The target is the Gll0366 protein from Gloeobacterales, possibly one domain of it: MNATGMQNKVRAGSAARVTPETPMVFEWQDRQIAVFNIEGRFCALDNLCPHKEAPLVDGKPVFEAGQMWVSCPWHRFLFDPATGRCDRSGFDTRAYPVTIEAGELYVWVC
The starting binder is a 73-residue minibinder: SLYEEALRAFRSPEEMRELSRRIAGEHRSRNAFYMDFGEAIYEAYREIGDRRLYDRMLDIKDEVADRRFGPLR

Structure prediction before any mutation:
Amino acid sequence: MNATGMQNKVRAGSAARVTPETPMVFEWQDRQIAVFNIEGRFCALDNLCPHKEAPLVDGKPVFEAGQMWVSCPWHRFLFDPATGRCDRSGFDTRAYPVTIEAGELYVWVC
Amino acid sequence: SLYEEALRAFRSPEEMRELSRRIAGEHRSRNAFYMDFGEAIYEAYREIGDRRLYDRMLDIKDEVADRRFGPLR
């Protein structure tokens, strides 16, 4: 953590508005963070694909190799929604923990 | 189908370029073009199974997108 020793959370919006068909994106400190509802579980990743900055929020999640993946719409790079691990070596991205408090989604940026 | 067209073009850079130009011309943005066309190329790759050829077809798509919509920065 930083000098404060505290994790920071950012309010992303109402949990009710993020459905499997309706992910969202918000900005924080020049980053775009995409929030997905994957089979009832909320997950957050950097929105810009590390390959060519495609918007991950526009990809349809896919089921492959026994799990759901966030899918990049441009070149079908697949990202583990919990960890950000990419199915292609060298393209892992950042995943963020998500919590729900009083119906609101919070993304833990630190 | 777009899948069948992509499959026929998959082994020919010239045919893939022509197909890519046609599909890109039907769209107003890079994202819309990629969302429409990318799955067809992937399904053709799954049928043929040649990873190097797939990467070449993706490069051709990117080149066409750059000419149609401007280069990425």

The target's paired C-x-H and C-x-x-H motifs are typical of a Rieske iron-sulfur domain. The site lies mostly on loops: K52, E53, P55 and K60 on one side, P73, W74 and H75 on the other, with D58 in a short helix and R76 on a strand. It mixes an exposed aromatic ring, W74, with charges of both signs.

The binder meets it with helices 3 and 4 and its C-terminal loop. From helix 3, R30 and Y34 packed on W74, N31 packed on P55 and hydrogen-bonded to D58 and W74, M35 packed on D58, and Y42 packed on R76. From helix 4, L58 packed on H75, K61 hydrogen-bonded to the backbone of W74, and D62 paired with K52 and hydrogen-bonded to H75. In the loop, L72 packed on K52 and W74. Binder R51 sat near target R88, like charge facing like. No measurements stand behind what follows; structures and outcomes alike are computed.

Trial 1 made the edit K to M at position 61, on helix 4. Predicted binding was greatly improved, and the design became the current lead. K61 had hydrogen-bonded to the backbone of W74; M61 gave that up and only grazed W74 and H75, while the binder's Y34 now packed on H75 as well. A likely reason is that an uncharged, greasy side chain suits the space beside these rings better than a lysine, though the contacts alone don't account for so large a gain.

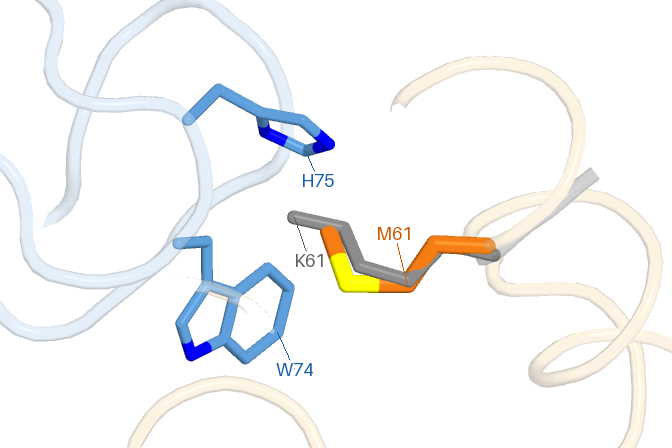
K to M at position 61, with the old side chain in gray, the new one in orange and target residues W74 and H75 in blue. Dashes in these pictures mark polar contacts in a single prediction; only those that persist from model to model count as bonds in the text.

Trial 2 made the edit N to I at position 31, on helix 3. It ranked far lower than the current lead, which stayed in place. N31 had packed on P55 and hydrogen-bonded to D58 and W74; with I31 the binder was no longer placed with confidence. Isoleucine's side chain cannot hydrogen-bond, which probably left D58 without a polar partner.

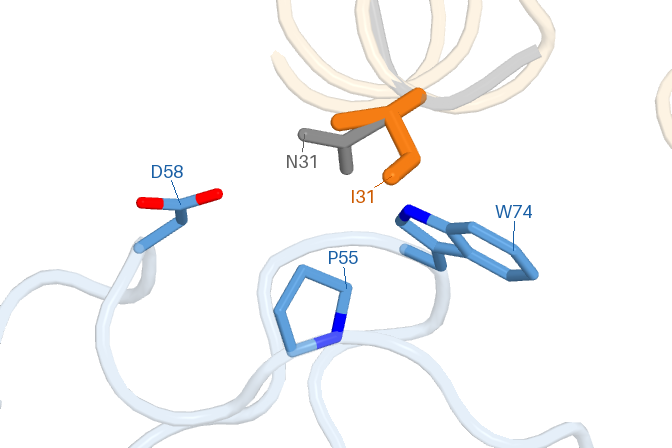
N to I at position 31, laid onto the earlier design's pose, with target residues P55, D58 and W74.

Trial 3 paired two edits, Y to L at position 34 on helix 3 and L to S at position 58 on helix 4. Together they are expected to hurt binding badly, and the lead was kept. Y34 had packed on W74 and H75, and L58 on H75; neither replacement came with a trustworthy pose. Both edits shrink side chains that covered the target's rings, which may be the cause, but the trial can't divide the blame.

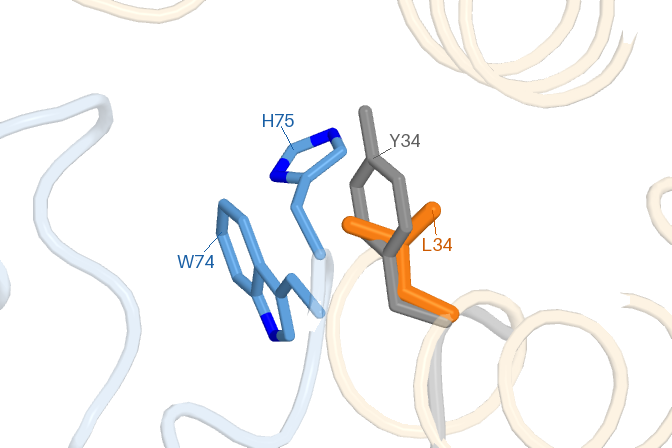
Y to L at position 34, laid onto the earlier design's pose, with target residues W74 and H75.

Trial 4 combined N to Q at position 31 with L to P at position 72, in the C-terminal loop. Predicted binding was sharply reduced, so neither edit was carried forward. The lead's N31 held D58 and W74, and its L72 packed on K52 and W74; the model settled on no dependable placement for the pair. Glutamine keeps the amide but is longer, and proline is more rigid than leucine. Either change could have upset the fit.

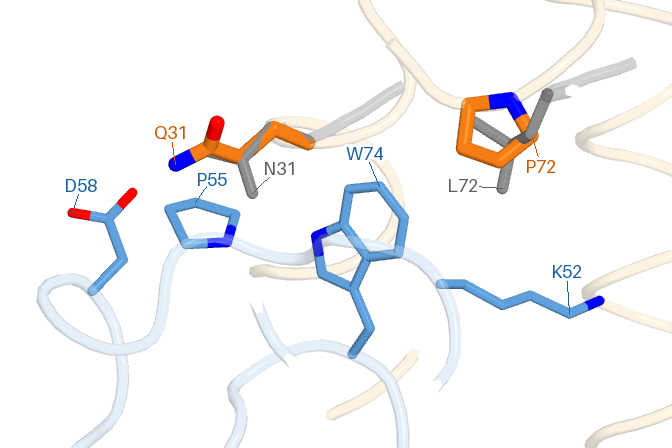
N to Q at position 31 and L to P at position 72, laid onto the earlier design's pose, with target residues K52, P55, D58 and W74.

Trial 5 brought in R to E at position 30, on helix 3, and L to N at position 58. The design ranked far lower, and the lead stood. E30 still packed on W74 and N58 still packed on H75, so the contacts at the edited positions survived. Elsewhere, the binder's E39 gained a salt bridge with R76, while Y42 lost its hydrogen bond to R76 and L72 its packing on K52. Perhaps a positive charge suits the face of W74 better than a negative one, but the asparagine may share the cost.

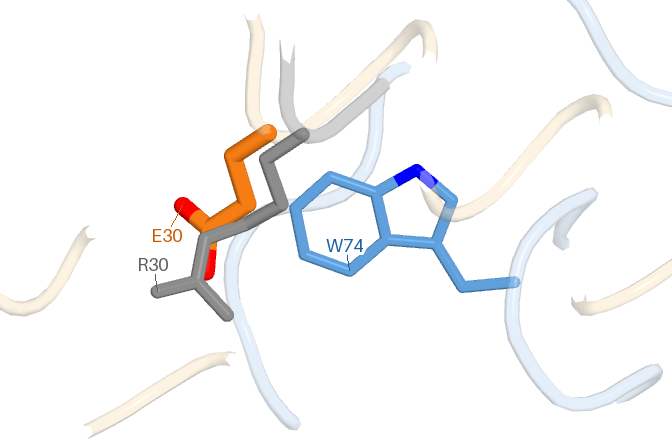
R to E at position 30, with target residue W74.

Trial 6 joined D to N at position 62, on helix 4, to R to Q at position 73, in the loop. Predicted binding was much reduced, and the lead was unchanged. D62 had formed a salt bridge with K52 and both packed on and hydrogen-bonded to H75; R73 had no lasting contact. The new complex could not be modelled with confidence. Asparagine has no charge to offer K52, which is the likelier source of the loss.

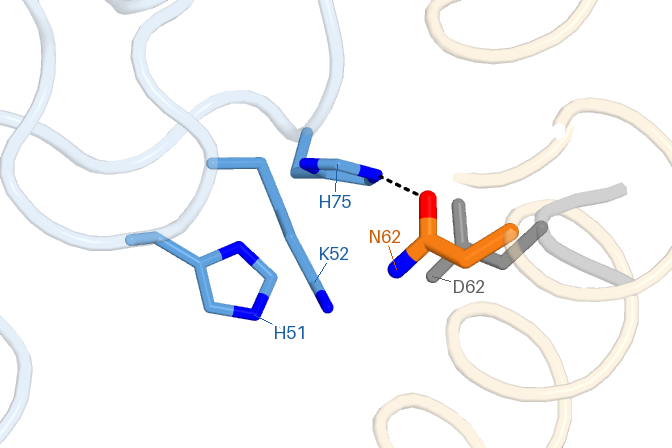
D to N at position 62, with target residues H51, K52 and H75.

Trial 7 placed N to L at position 31 and M to Y at position 35, both on helix 3. This pair, too, is expected to hurt strongly, and it was not kept. N31 had supplied the hydrogen bonds to D58 and W74, and M35 had packed on D58; afterwards no reliable pose remained. Leucine can't replace those hydrogen bonds and tyrosine is bulkier than methionine, so both edits are suspects.

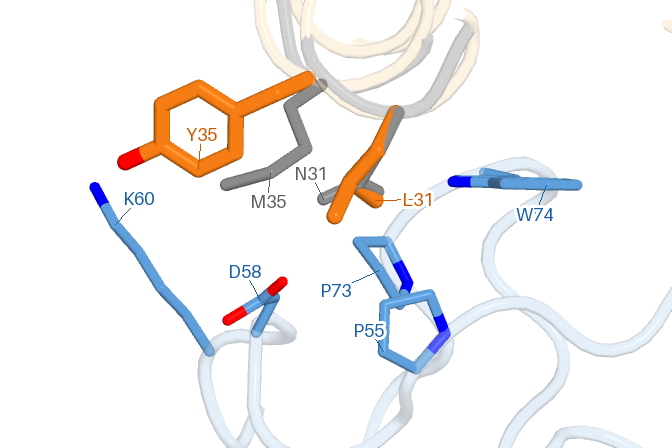
N to L at position 31 and M to Y at position 35, laid onto the earlier design's pose, with target residues P55, D58, K60, P73 and W74.

Trial 8 set D to N at position 62 beside L to V at position 72. It ranked lower than the current lead, by a clear but smaller margin than the trial before, and the lead held. The binder shifted to a different pose: N62 now packed on and hydrogen-bonded to R76 instead of meeting K52 and H75, and V72 held no lasting contact. Losing the acid's charge may have loosened the original arrangement, with the smaller valine possibly contributing.

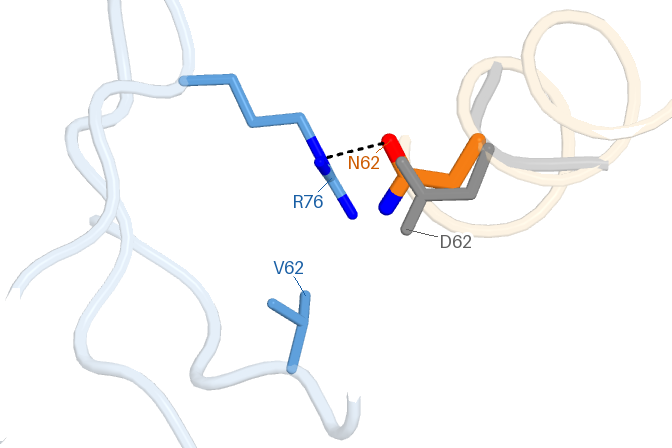
D to N at position 62, with the old binder laid onto the new pose and target residues V62 and R76.

Trial 9 combined M to I at position 35 with R to N at position 51, on helix 4. Predicted binding was improved, and both edits passed into a new current lead. I35 only skimmed D58 and P73, less contact than M35 had made with D58, and N51 touched nothing steadily. What did go away was the like-charge approach of R51 to the target's R88. That relief is a plausible reason, but the isoleucine was never tested apart from it.

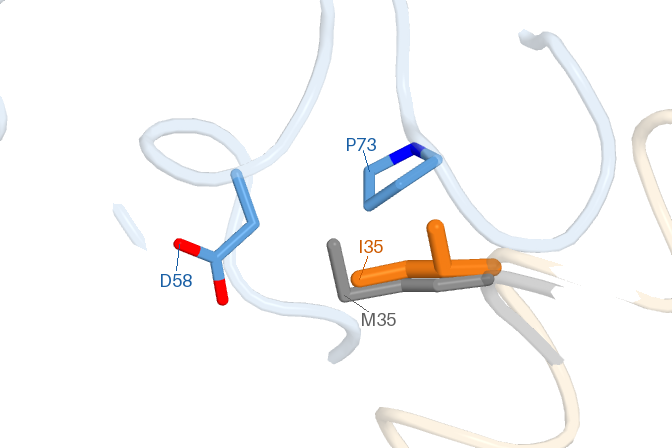
M to I at position 35, with target residues D58 and P73.

Trial 10 made the edit N to H at position 31. Predicted binding was essentially unchanged, and the lead stayed as it was. H31 kept the packing on P55 and the hydrogen bonds to D58 and W74, and it packed on D58 too. The binder's D55 gained a salt bridge with R88, while Y42 lost its hydrogen bond to R76. Histidine is polar and can hydrogen-bond, which probably explains why it could stand in for asparagine.

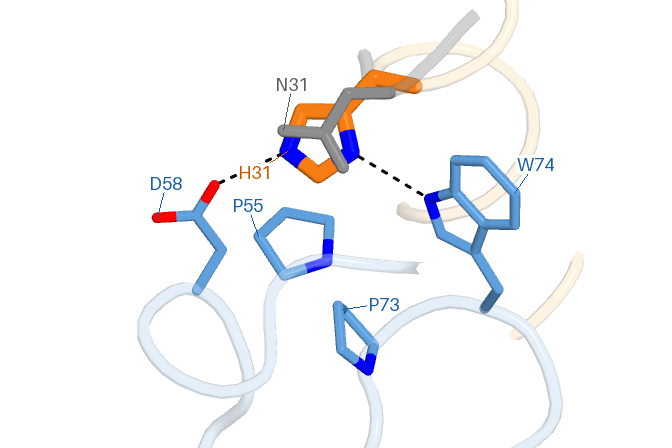
N to H at position 31, with target residues P55, D58, P73 and W74.

Trial 11 made the edit Y to M at position 42, on helix 3. It ranked far lower, leaving the lead in place. Y42 had packed on R76 and hydrogen-bonded to it; M42 kept only the packing. Methionine lacks both the hydroxyl and the aromatic ring. The hydrogen bond alone may not be the whole story, since the previous trial lost it without a drop.

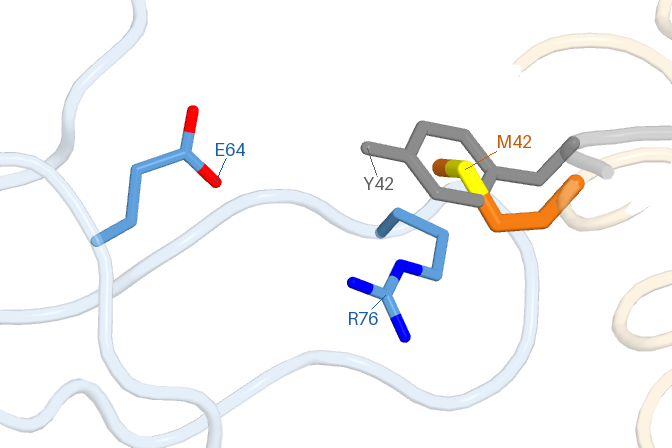
Y to M at position 42, with target residues E64 and R76.

Trial 12 paired Y to K at position 34 with G to S at position 38, both on helix 3. The design ranked higher and became the current lead with both edits. K34 still packed on W74 but let go of H75. S38, where glycine had barely met W74, now packed on it and hydrogen-bonded to the backbone of P73 and W74, and N31 packed on W74 as well. The serine's new hydrogen bonds are the most visible gain, though the lysine can't be ruled out as a contributor.

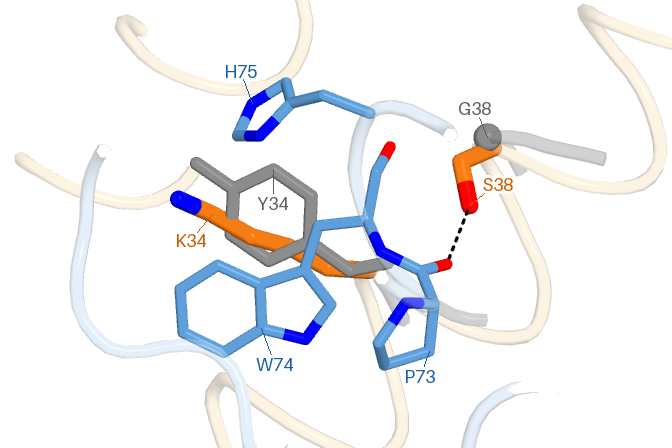
Y to K at position 34 and G to S at position 38, with target residues P73, W74 and H75.

Trial 13 brought together N to A at position 31 and L to F at position 72. Predicted binding fell steeply, and the lead was retained. N31 had been packing on P55 and W74 and hydrogen-bonding to D58 and W74, with L72 on K52; the edited binder had no credible placement. Alanine removes the polar group altogether, a probable cause, while the larger phenylalanine remains a second possibility.

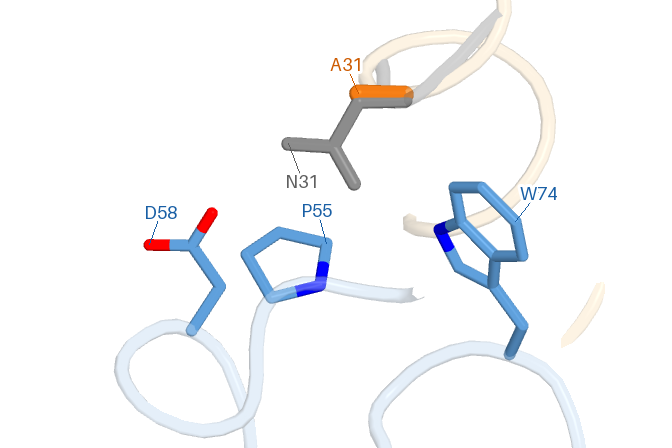
N to A at position 31, laid onto the earlier design's pose, with target residues P55, D58 and W74.

Trial 14 made the edit D to I at position 62. On its own, it is expected to hurt severely, and the lead did not change. D62 had formed the salt bridge with K52 and the hydrogen bond to H75; the model gave I62 no firm position. Isoleucine can do neither job, which fits the loss.

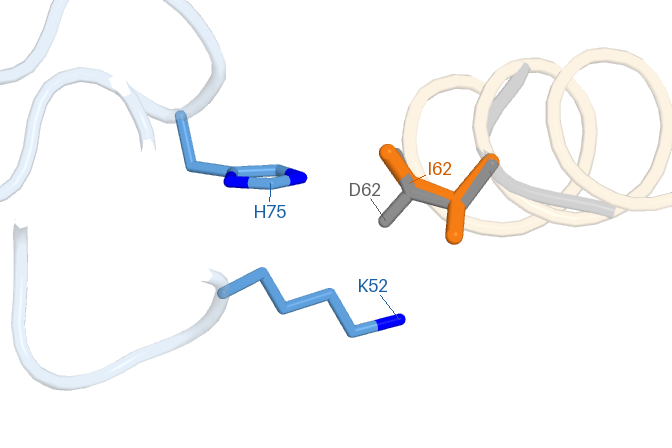
D to I at position 62, laid onto the earlier design's pose, with target residues K52 and H75.

Trial 15 put tyrosine at two positions, S to Y at 38 and M to Y at 61. The result ranked far below the lead, which was kept. S38 had been hydrogen-bonding to the backbone of P73 and W74, and M61 had lain lightly against W74 and H75; the pose was now uncertain throughout. Tyrosine is much larger than serine, so crowding at 38 is a fair guess, but the edit at 61 was not separated from it.

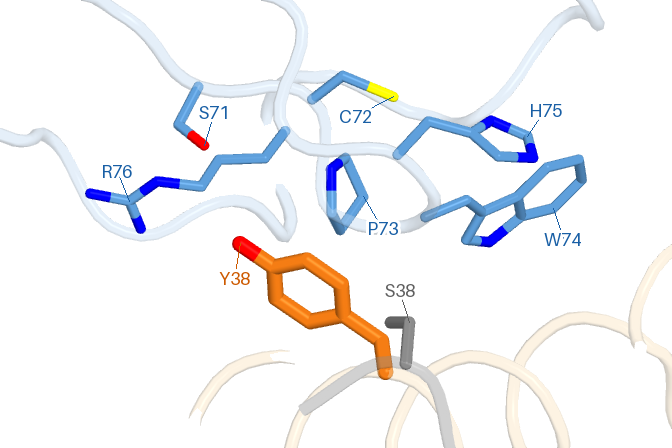
S to Y at position 38, laid onto the earlier design's pose, with target residues S71, C72, P73, W74, H75 and R76.

Trial 16 made two small edits on helix 3, I to L at position 35 and E to D at position 39. Predicted binding was greatly reduced, and neither was adopted. I35 had packed on D58 and P73, and E39 had formed a salt bridge with K60; the new version lacked a confident pose. Aspartate keeps the charge but is shorter, so it may not reach K60, while leucine changes the shape at 35.

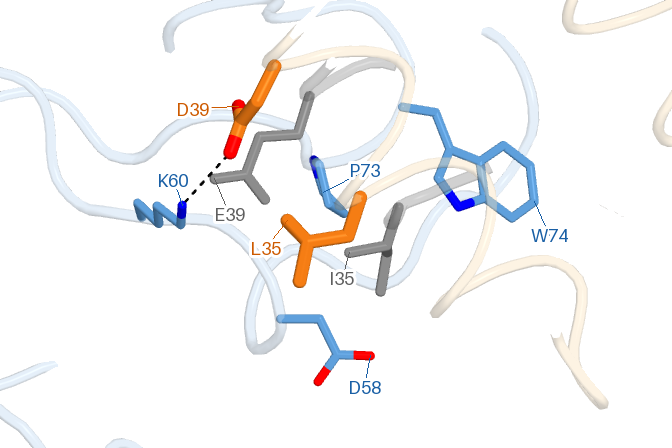
I to L at position 35 and E to D at position 39, with target residues D58, K60, P73 and W74.

Trial 17 coupled R to V at position 30 with M to D at position 61. It ranked far lower, and the lead remained. V30 lost the packing on W74. D61 took up a hydrogen bond to H75, but D62 lost its own, so nothing was gained there. S38 turned from the backbone of P73 to R76, and Y42 lost its hydrogen bond to R76. Valine is shorter than arginine and uncharged, which probably explains the bare W74; the aspartate's share is unknown.

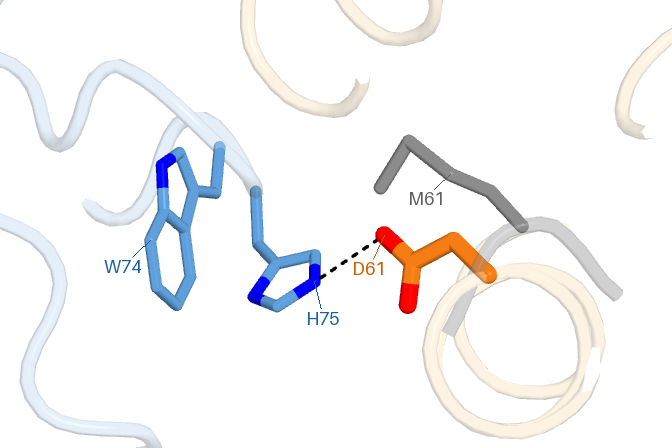
M to D at position 61, with target residues W74 and H75.

Trial 18 made the edit R to Y at position 30. Predicted binding was reduced, though less drastically, and the lead stood. Y30 still packed on W74, but L72 no longer packed on K52. Since contact with the ring survived, the missing positive charge may be what counted.

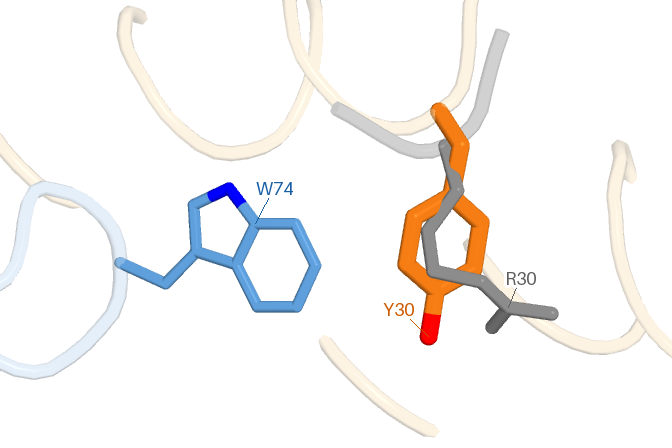
R to Y at position 30, with target residue W74.

Trial 19 combined K to L at position 34 with L to R at position 58. It is expected to hurt badly, and the lead was left as it was. K34 had packed on W74 and L58 on H75; no secure pose came back. Arginine brings a charge and extra bulk to a spot where leucine had met H75, a possible cause that the edit at 34 leaves unproven.

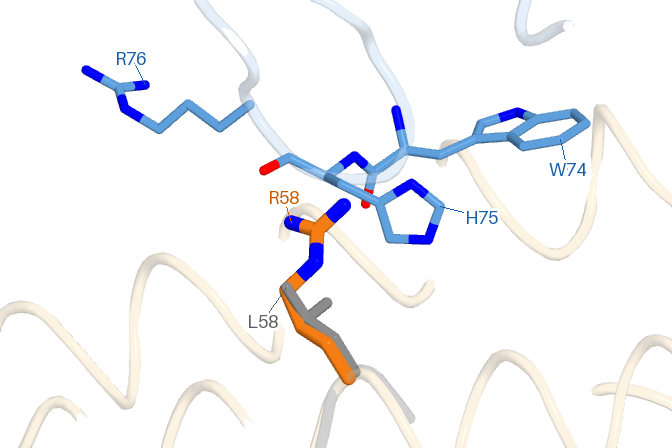
L to R at position 58, laid onto the earlier design's pose, with target residues W74, H75 and R76.

The overall best is therefore the lead from trial 12, which ranks far higher than the starting binder and carries M61, I35, N51, K34 and S38: SLYEEALRAFRSPEEMRELSRRIAGEHRSRNAFKIDFSEAIYEAYREIGDNRLYDRMLDIMDEVADRRFGPLR

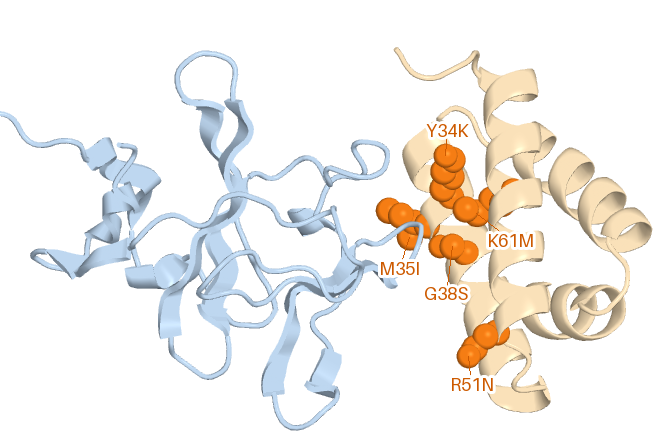
The whole final complex, with the target in pale blue, the binder in pale orange and the side chains that differ from the start as orange spheres.

For this target, the predictions favor a binder that surrounds W74 and answers the charges around it. Position 31 wants a compact polar side chain that can hydrogen-bond to D58 and W74: asparagine and histidine ranked level, and isoleucine alone failed badly. Position 62 wants aspartate, facing K52 and H75; isoleucine alone was costly, and asparagine ranked lower in both pairings. Position 30 favors arginine over W74, since tyrosine alone ranked lower despite keeping the contact. Position 42 favors tyrosine against R76.

Other preferences are less certain. Methionine at 61 clearly outranked lysine, while tyrosine and aspartate there were tried only alongside other edits. Serine at 38 offers hydrogen bonds to the backbone of P73 and W74, but it arrived together with lysine at 34. Isoleucine at 35 came with the removal of R51, whose charge sat near R88. Leucine at 58 and 72, and glutamate at 39 opposite K60, look worth keeping, yet none was tested alone.

What to avoid, on these predictions, is a greasy residue at 31 or 62, the loss of arginine at 30, and positive charge facing R88. Contact counts for less than its chemistry here: several edits kept their packing and still ranked lower.